Interviewer: A helix-borne tyrosine sits amid this site on a DUF4286 domain-containing protein from Dysgonomonas. The target reads: MIIFNTTFHVEDEVCNDYIRFIKDVYIIKATSSGFLHEPRFARIHAQHEESGTSYSLQFKVKNVDTLNHWYAIEGEALQKELTSLFGNKALGFVTLLEEISL

The starting binder is a nanobody, numbered sequentially along its chain: DVQLVESGGGLVQPGGSLRLSCAASGFTDSTKTMGWFRQAPGKEREFIGAIDVGSGLTFYAVSVKGRFTISRDNSKNTLYLQMNSLRPEDTAVYYCAAGTLPFAYKAEDYDYWGQGTLVTVSS

How do they meet?

Designer: All the structures and shifts in binding here come from computation, not measurement. Target Y71 touches the binder's D52 and S55 in CDR2, and P102 and F103 in CDR3. CDR2 also pairs with a target strand at G92 and V94, while K32 in CDR1 forms a salt bridge with target E76.

Interviewer: Would D52N with G56L, both in CDR2, be expected to raise or lower binding?

Designer: Raise it, most likely. D52 hydrogen-bonds to target Y71 but lies near the negative E76. N52 only grazes Y71, and position 56 hardly meets the target either way. Relief of repulsion may explain the gain, though this step cannot separate the substitutions. Both enter the working design, our basis for comparison.

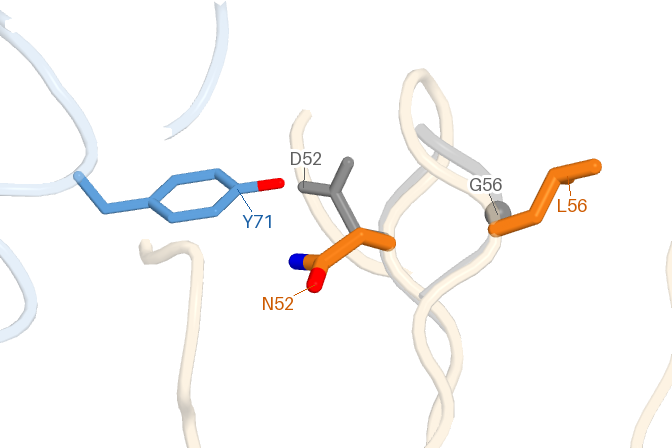
D52N and G56L near target Y71, with old side chains gray, new ones orange and target residues blue. Throughout, dashed lines are the polar contacts of just the one model drawn; the text counts only contacts that most of the models share.

Interviewer: Is adding T58P in CDR2 predicted to make it bind less or more avidly?

Designer: More avidly, by prediction, so it stays. Proline keeps the backbone hydrogen bond to target V94 and adds packing against F93, although binder K32 loses its salt bridge. The ring may also steady the backbone.

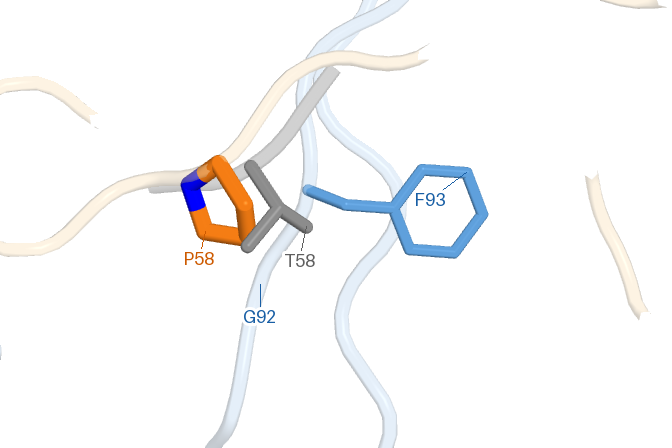
T58P beside target G92 and F93.

Interviewer: How do S55R and F103Y affect the computed favourability of binding?

Designer: It is predicted to fall sharply. S55 hydrogen-bonds to target Y71, and F103 nestles among target F4, L67, Y71 and V94. The variant cannot be placed reliably, so neither substitution can be singled out.

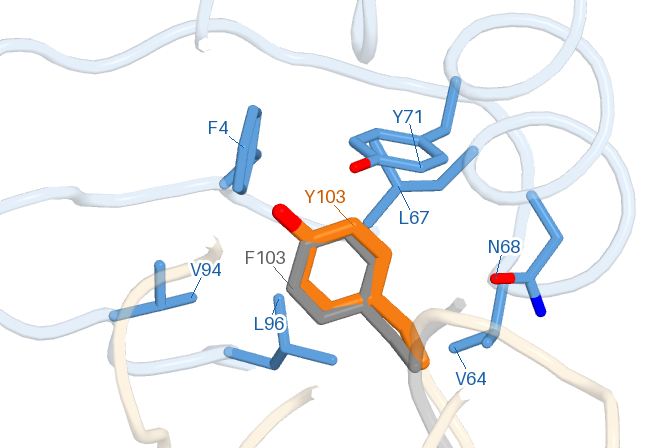
F103Y among target F4, L67, Y71 and V94.

Interviewer: Is L57D in CDR2 with L101T in CDR3 predicted to raise or lower binding?

Designer: Lower it greatly, most likely. L57 rests against target T6, Q79, G92 and V94, while L101 just brushes N68. No dependable arrangement emerges, but burying a charge at 57 could be costly.

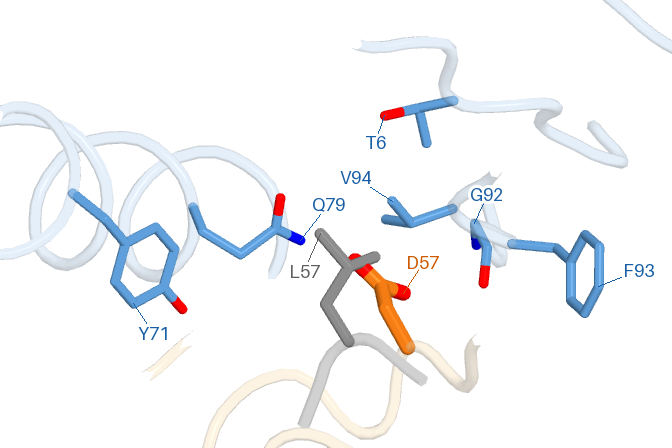
L57D near target T6, Q79, G92 and V94.

Interviewer: Does the P102L variant bind less or more avidly, as modelled?

Designer: Less avidly, in the prediction. Proline lies against target N68 and Y71, and leucine shifts to Y71 and A72. Contacts appear elsewhere too, so they don't explain the loss. Perhaps proline holds CDR3 in shape.

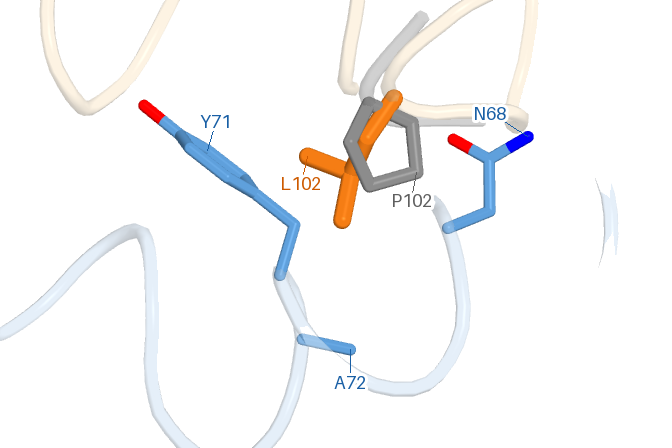
P102L beside target N68, Y71 and A72.

Interviewer: What happens to the predicted favourability of binding with K32R, S55G and F103L?

Designer: The computed drop is large. R32 forms a salt bridge with target E76, but G55 gives up the hydrogen bond to Y71, and L103 loses target F4, L67 and V94. Those losses probably outweigh the bridge.

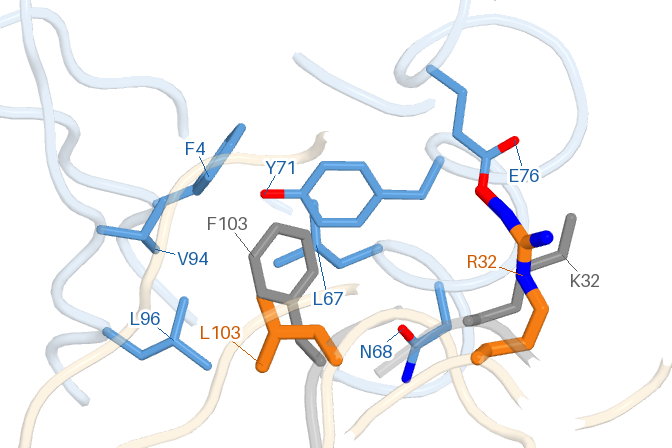
F103L and K32R with target F4, L67, Y71 and E76.

Interviewer: Would P102K be expected to raise or lower binding?

Designer: It is predicted to lower it greatly. Lysine still touches target Y71 and reaches E76 for a salt bridge, while binder S55 slips off target Q79. As with leucine, losing proline's rigidity may matter more than any new contact.

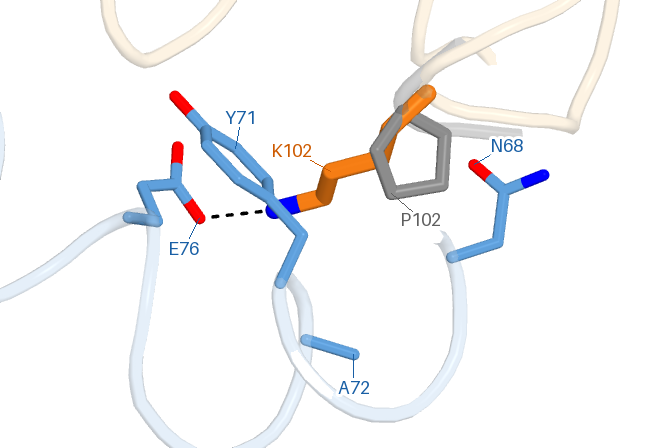
P102K with target N68, Y71, A72 and E76.

Interviewer: With F103L alone, is predicted binding less or more avid?

Designer: Far less avid, as modelled. Leucine keeps the backbone hydrogen bond to target N68 and touches Y71 and L96, but no longer reaches F4, L67 or V94. This hydrophobic pocket seems to need the length and flat face of the phenyl ring.

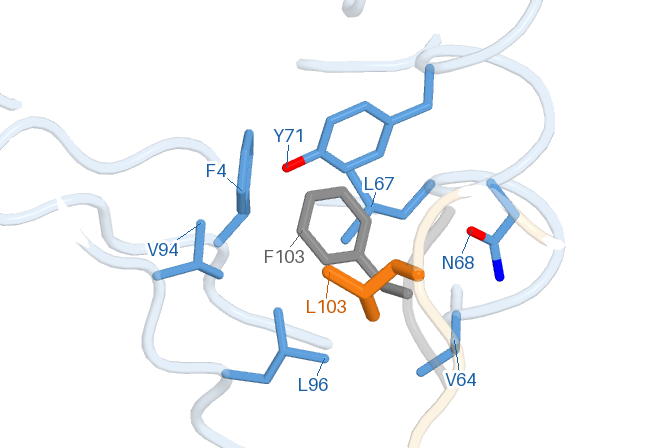
F103L among target F4, L67, Y71, V94 and L96.

Interviewer: How does F59N in CDR2 affect the modelled favourability of binding?

Designer: It is expected to go down. Both side chains lean on target V94, so the contacts alone give no reason. A polar amide is plausibly a poorer partner for valine than an aromatic ring is.

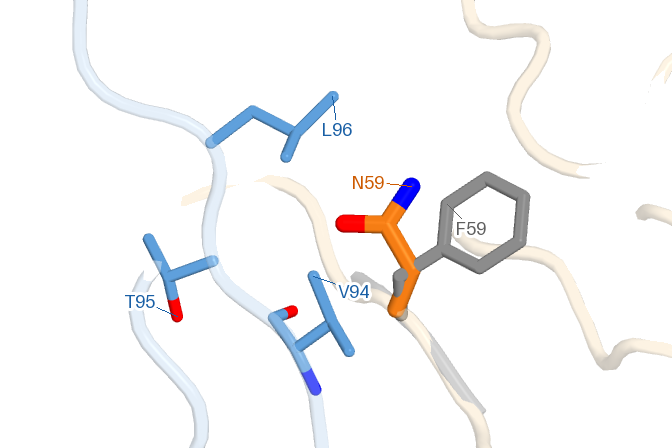
F59N beside target V94, T95 and L96.

Interviewer: Would K32R, L56G and L57V together be expected to raise or lower binding?

Designer: Raise it, most likely. Where K32 only skims target E76, R32 makes a salt bridge and also meets A72. V57 trades target T6 and G92 for F93, keeping Q79 and V94, and position 56 has no lasting contact either way. The credit cannot be divided, and all three join the working design.

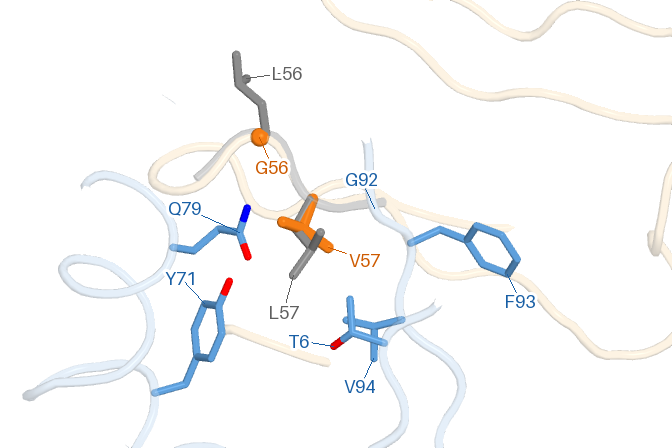
L57V and L56G near target T6, Q79, F93 and V94.

Interviewer: Is a variant with S55F, F59I and F103N expected to bind less or more avidly than that?

Designer: Far less avidly, by prediction, and its placement is uncertain. It removes the hydroxyl that bonds to target Y71, the ring on V94 and the ring in the pocket. Any of these could contribute.

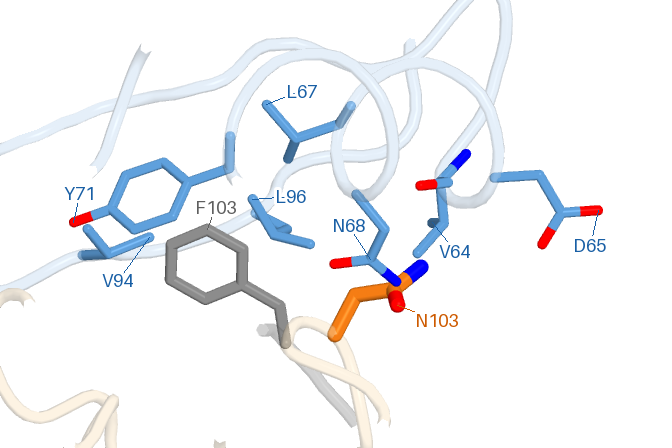
F103N, laid onto the earlier design's pose, near target L67, N68, Y71 and V94.

Interviewer: How does computed binding favourability respond to R32F, S55H and F103I?

Designer: It falls steeply in the prediction. F32 lets go of target E76, H55 touches Y71 without hydrogen-bonding, and I103 misses F4, L67 and V94. All three binder loops lose contacts at once.

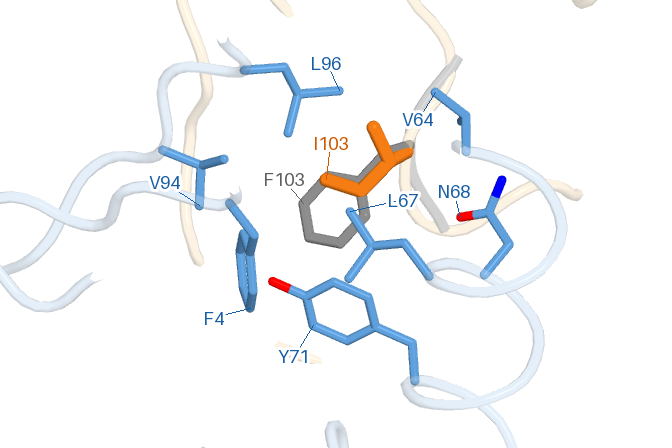
F103I among target F4, L67, Y71 and L96.

Interviewer: Is R32N with F103I predicted to raise or lower binding?

Designer: Lower it greatly, most likely. There is no trustworthy model of the new contacts, but the charge that pairs with target E76 and the ring that fills the pocket are both gone.

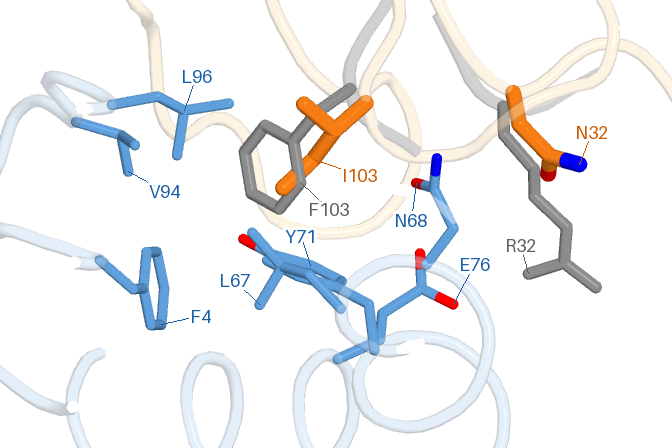
F103I and R32N with target F4, L67, Y71 and E76.

Interviewer: Is modelled binding less or more avid with G54Y in CDR2, plus L101Y and F103T?

Designer: Much less avid, as computed, with no settled arrangement. In the working design, G54 makes a backbone hydrogen bond to target E76, and L101 is peripheral. Small, polar threonine probably suits the pocket poorly, though the added tyrosines could also interfere.

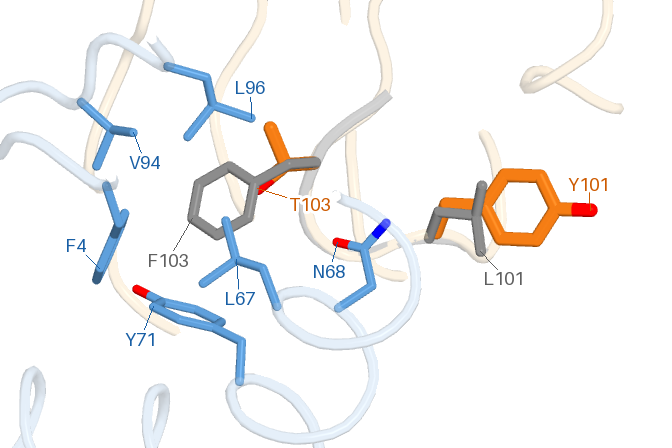
F103T and L101Y, laid onto the earlier design's pose, near target F4, N68 and Y71.

Interviewer: What do S55N and L101I do to the computed favourability of binding?

Designer: It is predicted to go down. N55 keeps the hydrogen bond to target Y71 but leaves E76 for K80, and binder V57 loses target F93 and V94. Position 101 stays marginal. Serine may simply fit better, though it isn't changed alone.

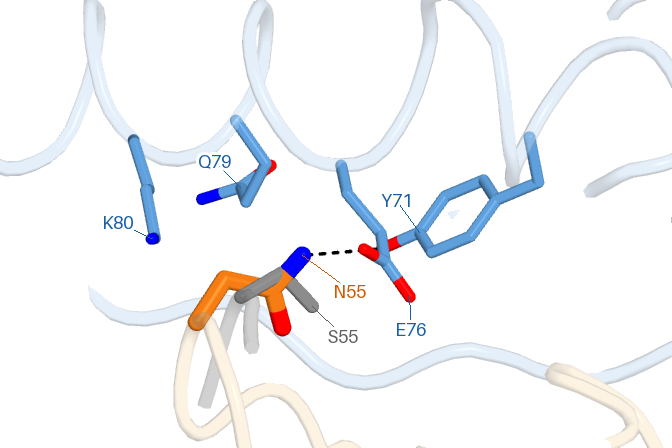
S55N with target Y71, E76, Q79 and K80.

Interviewer: Would F103V with Y105M, also in CDR3, be expected to raise or lower binding?

Designer: Lower it substantially, the prediction says. M105 touches target L96 just as tyrosine does, but V103 retains only Y71 among the ring's packing partners. An underfilled pocket would agree with the F103L step.

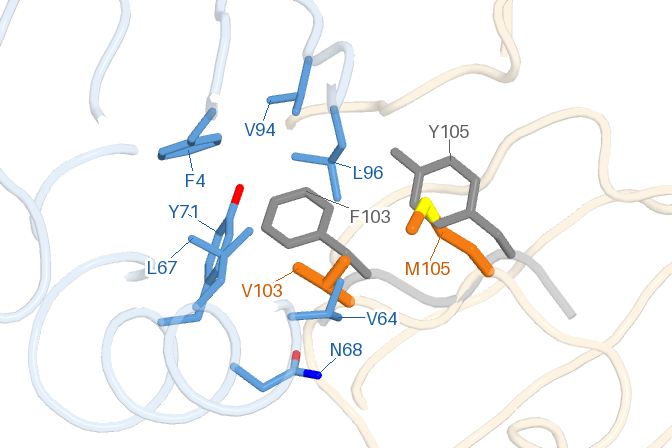
F103V and Y105M near target F4, Y71, V94 and L96.

Interviewer: Is the N52D variant predicted to bind less or more avidly?

Designer: Far less avidly, as modelled. Aspartate adds a hydrogen bond to target Y71, which asparagine merely rests against, yet it returns a negative charge to the neighbourhood of E76. Since this substitution stands alone, it supports the idea that repulsion outweighs that bond.

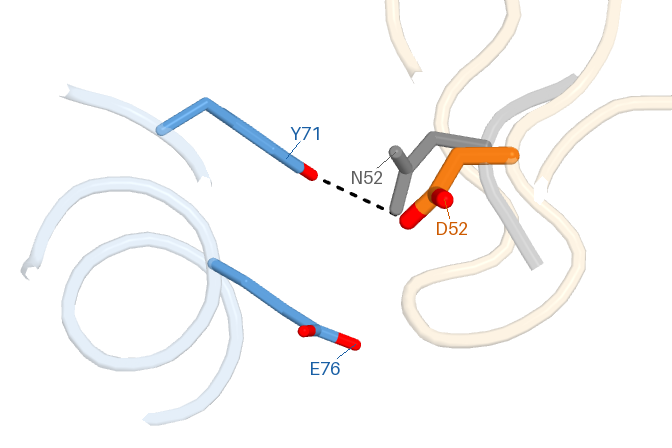
N52D beside target Y71 and E76.

Interviewer: How is the modelled favourability of binding affected by N52Y and G54R?

Designer: The predicted fall is large. Y52 hydrogen-bonds to target E76, and R54 replaces glycine's backbone bond with a salt bridge there. However, R54 also approaches the positive target K80, and binder R32, S55 and V57 each lose some packing. Repulsion and crowding are both plausible.

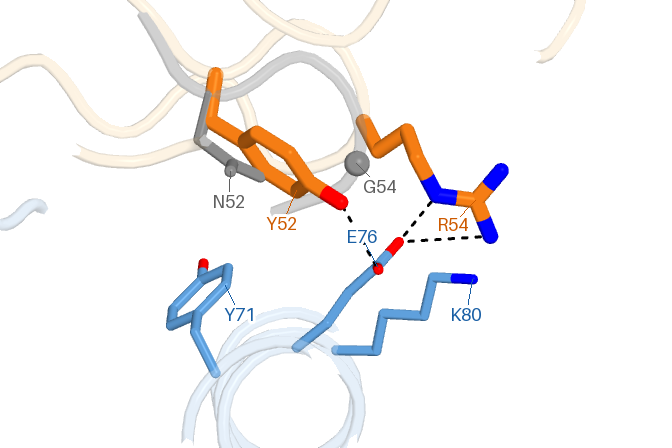
N52Y and G54R with target Y71, E76 and K80.

Interviewer: Would V57I with F103Y be expected to raise or lower binding?

Designer: Lower it greatly, most likely. Y103 keeps the contacts phenylalanine makes, while I57 loses target V94, and binder R32 and P102 lose target A72. The contacts don't fully explain so large a drop. Burying a hydroxyl may be costly, as may extra bulk at 57.

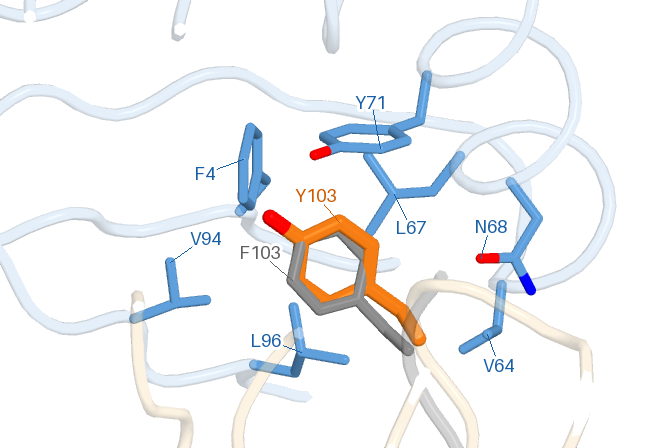
F103Y among target F4, L67, N68, Y71 and V94.

Interviewer: Which design comes out best overall?

Designer: The one carrying K32R, D52N, L57V and T58P, with glycine back at 56. Its predicted binding is far better than that of the starting design, and confidence in the modelled interface is moderate. It reads: DVQLVESGGGLVQPGGSLRLSCAASGFTDSTRTMGWFRQAPGKEREFIGAINVGSGVPFYAVSVKGRFTISRDNSKNTLYLQMNSLRPEDTAVYYCAAGTLPFAYKAEDYDYWGQGTLVTVSS

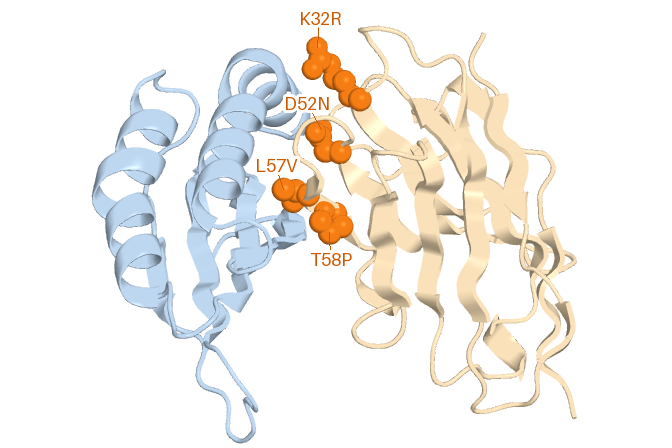
The final complex, with the target pale blue, the binder pale orange and side chains that differ from the start as orange spheres.

Interviewer: So what does this target want from a binder?

Designer: The predictions favour phenylalanine at binder position 103, filling the pocket of target F4, L67, Y71 and V94, with proline beside it at 102. Along the target strand at F93 and V94, they favour a nonpolar run of valine at 57, proline at 58 and phenylalanine at 59. Around target Y71 and E76, they prefer neutral asparagine at 52, a small serine at 55 and arginine at 32, although the evidence for 32, 55 and 57 comes only from combined substitutions.

They argue against a negative charge near target E76, a smaller or more polar side chain at 103, and the loss of proline at 102. More tentatively, they disfavour an acid at 57 and bulk at 52, 54 or 55. An extra salt bridge or hydrogen bond is not expected to help if it comes at the price of pocket filling, loop shape or a nearby like charge.